Target, barrier-to-autointegration factor-like protein: MVKFQDSSSLLTDISEKGEDPSCIFLTLNHFSSDQHHQEMNSTSQKHENFVSEPMREKPVTELAGIGEVLGGKLKDKGFDYAYEVLAQFLKLKKDEEQFRKWLEDLVNANKKQSSDCYTCLKEWCIAHL

Starting binder, a 64-residue minibinder: SEEEEDLKVLMAIAEALLDSGNLDDKETIKRLVINFIRFYDRYKDNERLRKLVERFKKLLEELQ

The two are predicted to dock like this:
């Protein structure tokens, strides 16, 4: 059954399940403290958005864990598209430790950022390969 | 086009696997070949795709 299952309610689910009484917090987070909360919620939302779609020529900033700062550093190192980072992930045989260390060394990602990016690519491969 | 972007991703994946020697995952290799076949008729003039298809054909013959 789908009930208010129009496209808007799907976006609400994905952006947050937080349709509870604190949905206002999601809206307020968008306006005031959204940078901090948005990064954490954005990472979960970025993960689902990325994994649910074909990768195509999405920029690296659409990878979970990769924001504007790390994305800029990745572009400086020659990685413009998410699929170029995917290629490196595959060259490292999908090994978590090797991929996360590579990303941390290359652009100074912290452990959360490298973990989120790894998980995002791993799940994309499961869903689309 | 979206189809061409999908093909570019597929080719990048195949090239990464070949470059790394990560060729033990026969299921992934089979799925790549199936996808290449879907694009092959429409993109026969793409030299990059032709080279990958030939390389993977030889690989599958060696894995038998």
């Amino acid at each position: 059954m789908v009930k208010f299952q129009d496209s808007s309610s799907l976006l609400t689910d994905i952006s947050e399940k937080g349709e509870d009484p604190s949905c206002i917090f999601l809206t307020l987070n968008h306006f005031s403290s959204d940078q901090h909360h948005q990064e954490m919620n954005s990472t979960s939302q970025k993960h689902e958005n990325f994994v649910s779609e074909p990768m195509r020529e999405k920029p690296v900033t659409e990878l979970a864990g990769i924001g504007e700062v790390l994305g800029g550093k990745l572009k400086d190192k020659g990685f413009d598209y998410a699929y170029e980072v995917l290629a490196q992930f595959l060259k490292l045989k999908k090994d978590e430790e090797q991929f996360r260390k590579w990303l941390e060394d290359l652009v100074n990602a912290n452990k959360k950022q490298s973990s989120d990016c790894y998980t995002c690519l791993k799940e994309w491969c499961i869903a689309h390969l | 086009s979206e189809e061409e972007e999908d093909l570019k991703v597929l080719m990048a994946i195949a090239e990464a696997l070949l470059d790394s020697g990560n060729l033990d995952d026969k299921e992934t290799i089979k799925r790549l070949v199936i996808n290449f076949i879907r694009f092959y008729d429409r993109y026969k003039d793409n030299e990059r795709l032709r080279k990958l298809v030939e390389r993977f054909k030889k690989l599958l013959e060696e894995l038998q």

The site centres on the target's helical Tyr83, Leu86, Ala87, Leu90 and Trp124, with Leu129 nearby. Its charged residues include Arg56 and Glu57 on one side and Lys91, Lys93 and Lys94 on the other. The binder lays its first helix across this surface. All structures and binding outcomes here come from computation, not measurement. Each variant is built on and compared with the baseline, the best design so far.

Relative to the starting design, is D6Q/A16Q predicted to bind more tightly or more loosely?

Result: Neither; it is about level, and the baseline stays. In a different pose, binder position 6 loses its salt bridge to target Arg56 and only grazes Pro54. Gln16 keeps target Ala87 but gives up Leu90 and Lys91. These contacts appear dispensable, at least in the new pose.

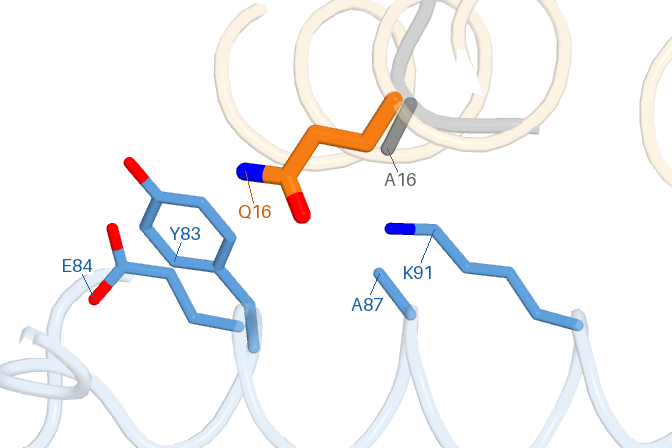
A16Q by target Tyr83, Ala87 and Lys91, with the old binder laid onto the new pose (old side chain gray, new orange, target blue). Each close-up shows one of several predicted models, with close polar atoms joined by dashes; the text goes by what most predictions agree on, which may be fewer bonds.

What does D6E/R31M do to predicted affinity?

Result: It lowers it sharply, leaving no reliable pose. Binder Arg31, in the second helix, had packed against target Leu129 and hydrogen-bonded to its backbone. Methionine's side chain cannot donate that bond, while Glu6 keeps the charge of Asp6, so Arg31 is the likelier loss.

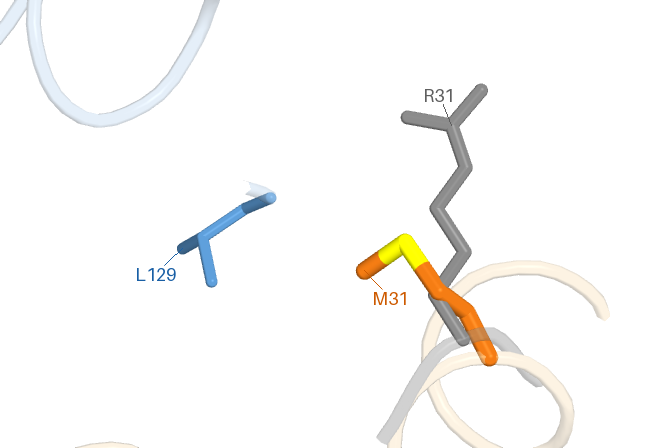
R31M near target Leu129, with the variant laid onto the earlier pose.

Quick check on E2R/E5N/K8L/D25N: predicted gain, loss or wash?

Result: A large loss, with no dependable pose. Binder Glu2 and Lys8 had formed salt bridges with target Arg56 and Glu57 respectively, and Glu5 had hydrogen-bonded to the Glu57 backbone. Disturbing this whole polar cluster may explain the drop.

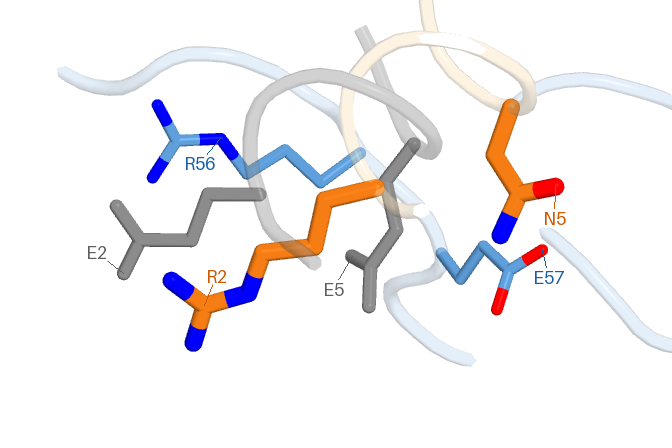
E5N and E2R by target Arg56 and Glu57, with the variant laid onto the earlier pose.

Is D6E/V9A/D25P/R31T expected to be a tighter or a looser binder?

Result: Much looser, and its placement is uncertain. Binder Val9 had packed against target Arg56 and Tyr83, and alanine offers less surface. Arg31 is also gone again, so the blame cannot be assigned.

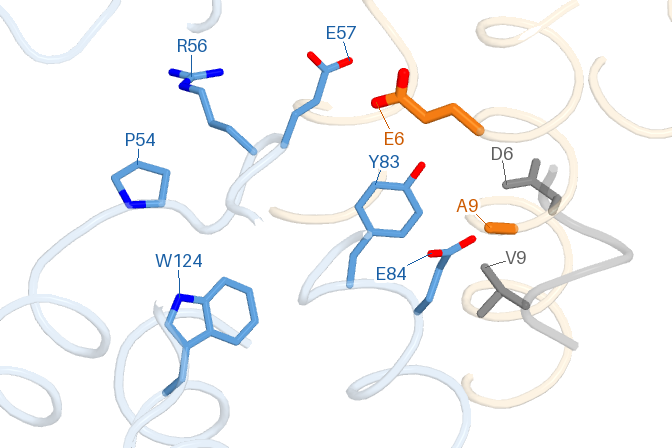
V9A and D6E near target Arg56, Tyr83 and Trp124.

How does I37M/V53R affect modelled affinity?

Result: It raises it, and this variant becomes the baseline. The positions lie in the binder's second and third helices, and neither touches the target consistently before or after. The pose shifts, but the contacts do not explain the gain.

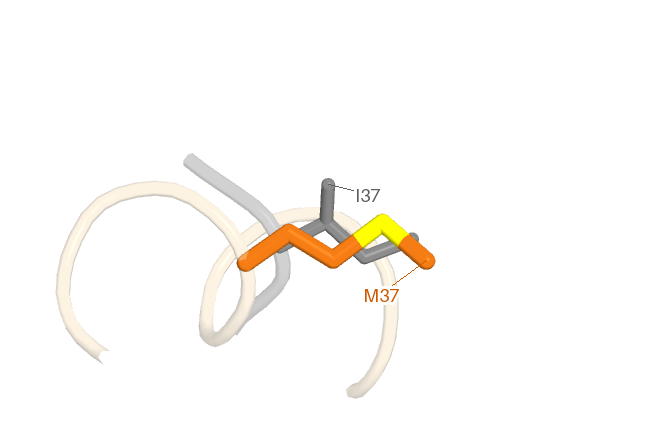
I37M, with no target residue close enough to draw.

Is E2D/E5R/K8R/R38N a predicted gain, loss or wash?

Result: A large loss. Binder Asp2 and Arg8 preserve their salt bridges, but Arg5 loses the packing and backbone hydrogen bond that Glu5 made with target Glu57. It also sets a positive charge against target Arg56. Position 5 is the main suspect, and new polar contacts with target Lys91, Lys93 and Lys94 do not compensate.

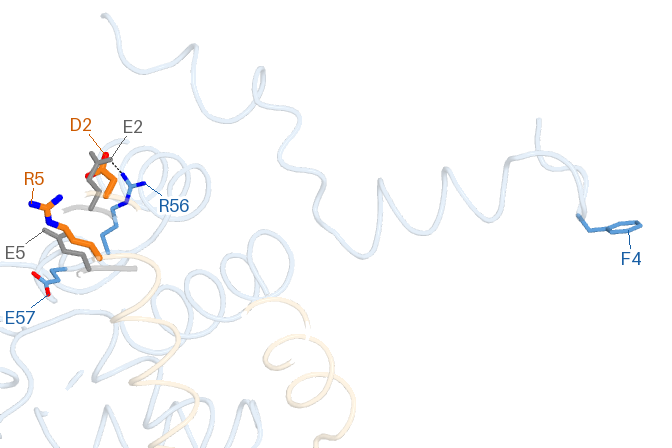
E5R and E2D near target Arg56 and Glu57.

Does the model make I13M/A16M/N22Y/D25N tighter or looser than the baseline?

Result: Far looser, with no convincing pose. Binder Ile13 had nestled among target Leu86, Leu90, Trp124 and Leu129, and Asn22, in a loop, had hydrogen-bonded to the Leu90 backbone. Longer side chains at 13, 16 and 22 may fit this surface poorly.

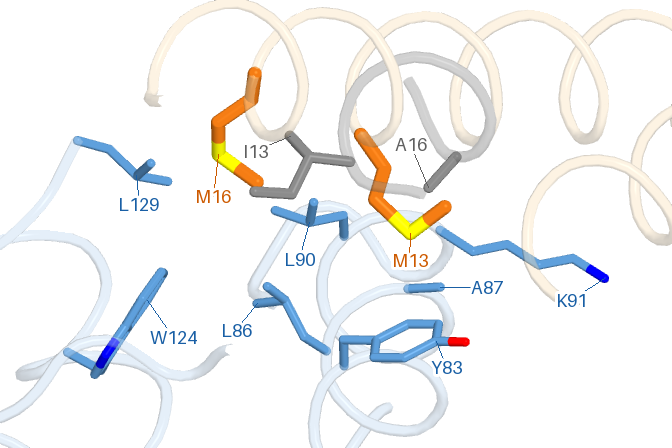
I13M and A16M among target Leu86, Ala87, Leu90 and Trp124.

What does E5K/K8A/A12L/N35H do to computed affinity?

Result: It cuts it heavily, and no trustworthy pose emerges. The substitutions remove both binder side chains that held target Glu57, those of Glu5 and Lys8. Leucine may also be too bulky where binder Ala12 rested against target Tyr83.

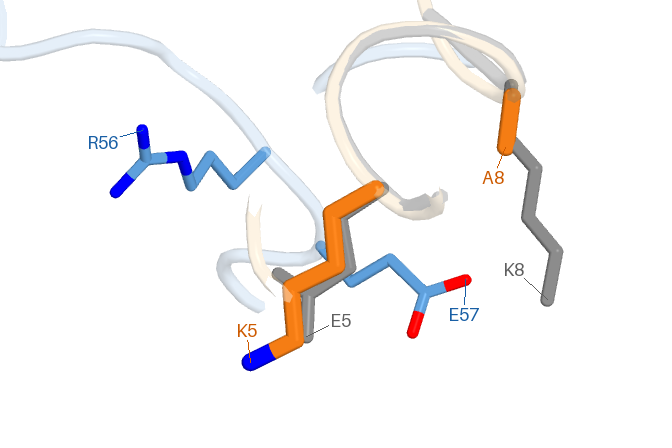
E5K and K8A by target Arg56 and Glu57, with the variant laid onto the earlier pose.

Quick check on A16G/L17I/N22D/K57I: gain, loss or wash in the prediction?

Result: A wash, so the baseline stands. Binder Gly16 only brushes target Ala87, Leu90 and Lys91, and Asp22 loses the hydrogen bond to Leu90. However, Ile17 packs more fully on Leu90, and the shifted pose adds contacts with target Tyr83, Lys91 and Lys93. These changes plausibly cancel.

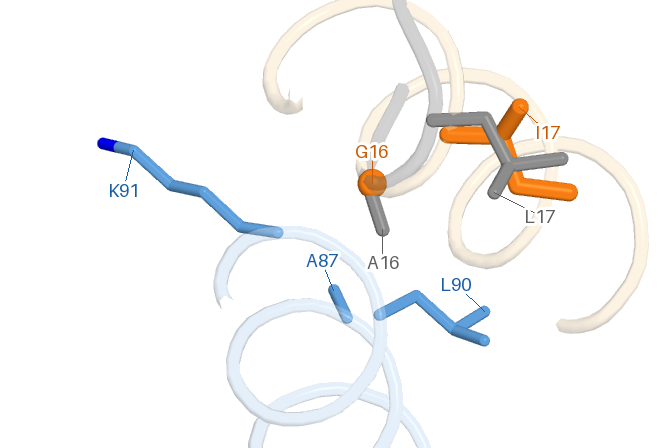
A16G and L17I by target Ala87, Leu90 and Lys91, with the old binder laid onto the new pose.

Is L10V/I13T predicted to hold the target more tightly or more loosely?

Result: Much more loosely. Binder Thr13 still meets target Leu86 and Leu90 but no longer reaches Trp124 or Leu129. A smaller, polar side chain probably suits this greasy patch badly. Binder position 10 also loses target Met1, and Asn22 loses its hydrogen bond.

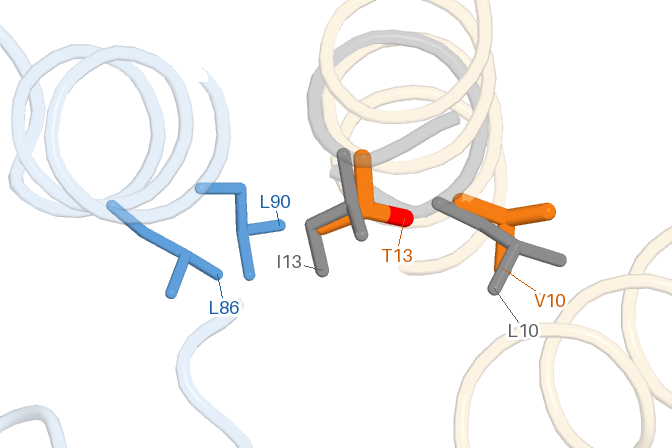
I13T and L10V with target Leu86 and Leu90, the old binder laid onto the new pose.

What is A16P/L17I expected to do to affinity?

Result: Lower it greatly. Binder Pro16 just skims target Ala87, and in the shifted pose Glu5 loses its hydrogen bond to target Glu57. Ile17 was tolerated in the previous glycine variant, which points to proline. Lacking a backbone NH, it may distort the first helix.

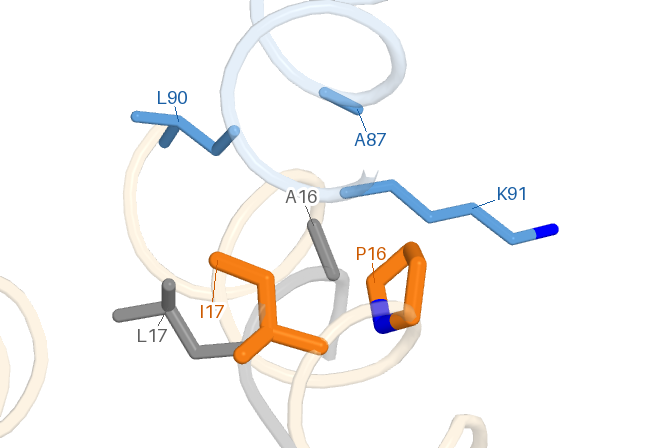
A16P and L17I near target Ala87, Leu90 and Lys91.

Does E2K/T28L/N35H/K57I come out as a modelled gain, loss or wash?

Result: A gain, and all four substitutions join the baseline. In the binder's second helix, Leu28 packs on target Leu129, where threonine made no steady contact, and His35 lightly touches His128 and Leu129. This added coverage may outweigh binder Lys2 trading a salt bridge for a like charge beside target Arg56. Binder Ile57 makes no steady contact, and no substitution can be credited alone.

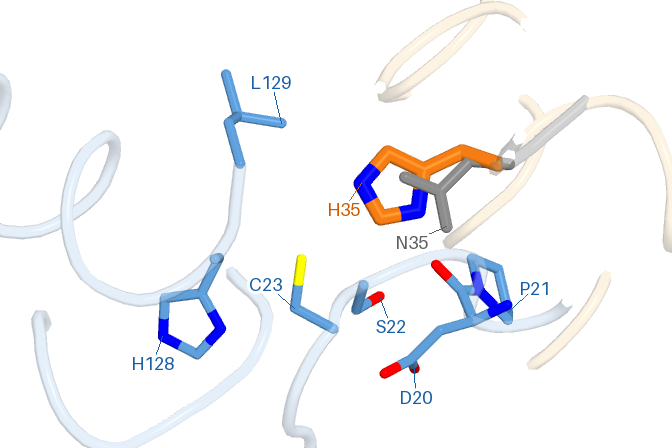
N35H near target His128 and Leu129, with the old binder laid onto the new pose.

Against this baseline, is R31I/H35V predicted to be tighter or looser?

Result: Far looser, with no credible pose. Binder His35 had made only light contact, whereas Arg31 had bonded to the backbone of target Leu129. As with methionine and threonine, isoleucine cannot reproduce arginine's long, polar reach, which is the likely problem.

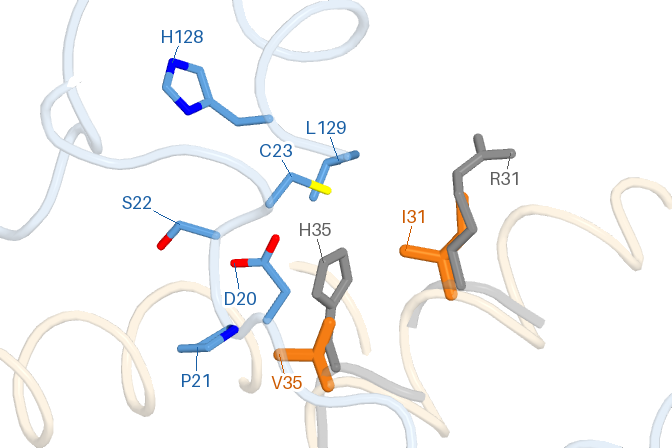
R31I and H35V near target His128 and Leu129, with the variant laid onto the earlier pose.

How does L28Y/L32V/R38I/E61F change predicted affinity?

Result: It drops steeply. Binder Tyr28 still packs on target Leu129, but Val32 loses leucine's slight touch there, and Asn22 loses its hydrogen bond to target Leu90 as the pose shifts. Positions 38 and 61 make no steady target contact. These modest changes do not fully explain the drop.

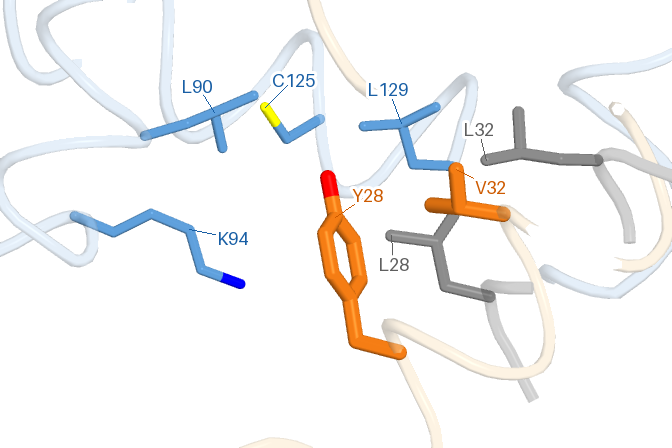
L28Y and L32V near target Leu90, Lys94 and Leu129.

Quick check on E5R/N22D: computed gain, loss or wash?

Result: A large loss. Binder Arg5 still packs on target Arg56 and Glu57, but the hydrogen bond to the Glu57 backbone disappears, as does the one from position 22 to target Leu90. Asp22 was tolerated in an earlier variant, so the charge reversal at 5 is the likelier cause.

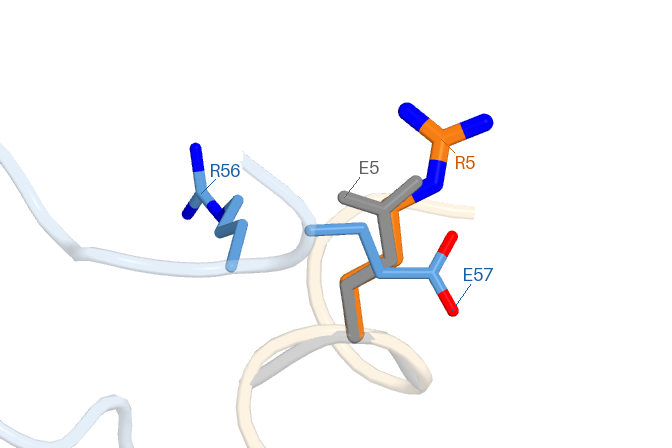
E5R by target Arg56 and Glu57, with the old binder laid onto the new pose.

Is D6W/V9E/L17I/H35F modelled as a tighter or a looser binder?

Result: Much looser, with no reliable placement. Binder Trp6 replaces a salt bridge to target Arg56 with a bulky ring, and Glu9 puts a charge where valine packed on target Tyr83. Either could disrupt the fit.

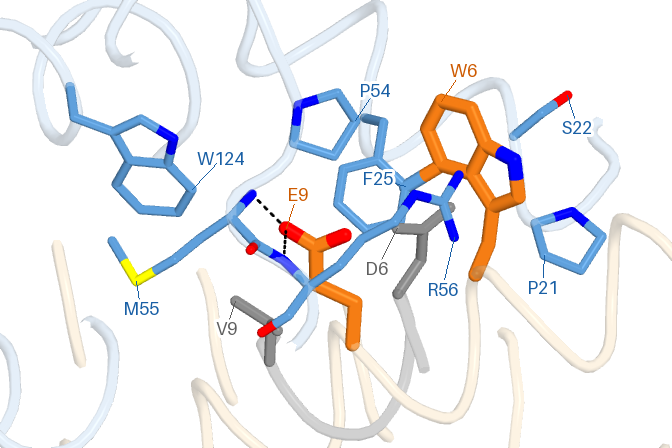
V9E and D6W near target Pro54, Arg56 and Trp124.

The best design carries E2K/T28L/N35H/I37M/V53R/K57I and is predicted to bind far better than the start: SKEEEDLKVLMAIAEALLDSGNLDDKELIKRLVIHFMRFYDRYKDNERLRKLRERFIKLLEELQ

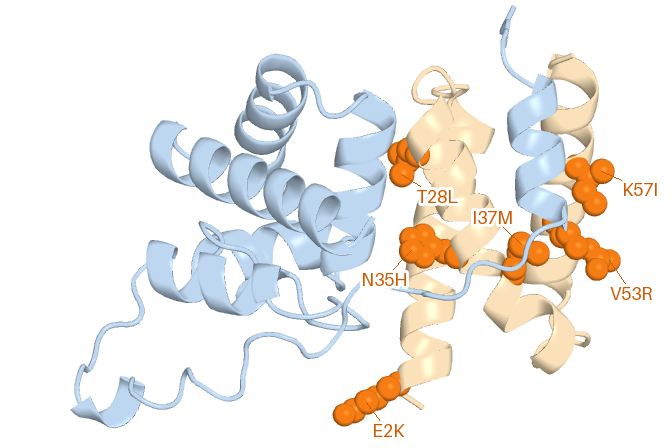
The final complex, with the target pale blue, the binder pale orange and the changed side chains as orange spheres.

The predictions favor a hydrophobic centre with polar anchors around it, though every variant combines substitutions, so individual roles are inferred. At the centre, they favor binder Ile13 on target Leu86, Leu90 and Leu129, with Val9 and a small Ala12 against Tyr83. At one edge, binder Glu5 bonds to the backbone of target Glu57, supported by salt bridges from Lys8 to Glu57 and Asp6 to Arg56. At target Leu129, they favor binder Arg31 for the backbone hydrogen bond and Leu28 for nonpolar packing. In the final, confidently modelled interface, binder Val33, Met37 and Leu60 also pack on target Ile14, and Asp25 pairs with target Lys94.

Binder positions 2, 6, 16, 17 and 22 tolerate some change. The predictions argue against replacing Glu5 or Arg31, shrinking or charging Val9, putting a small polar residue at 13, or introducing proline into the first helix.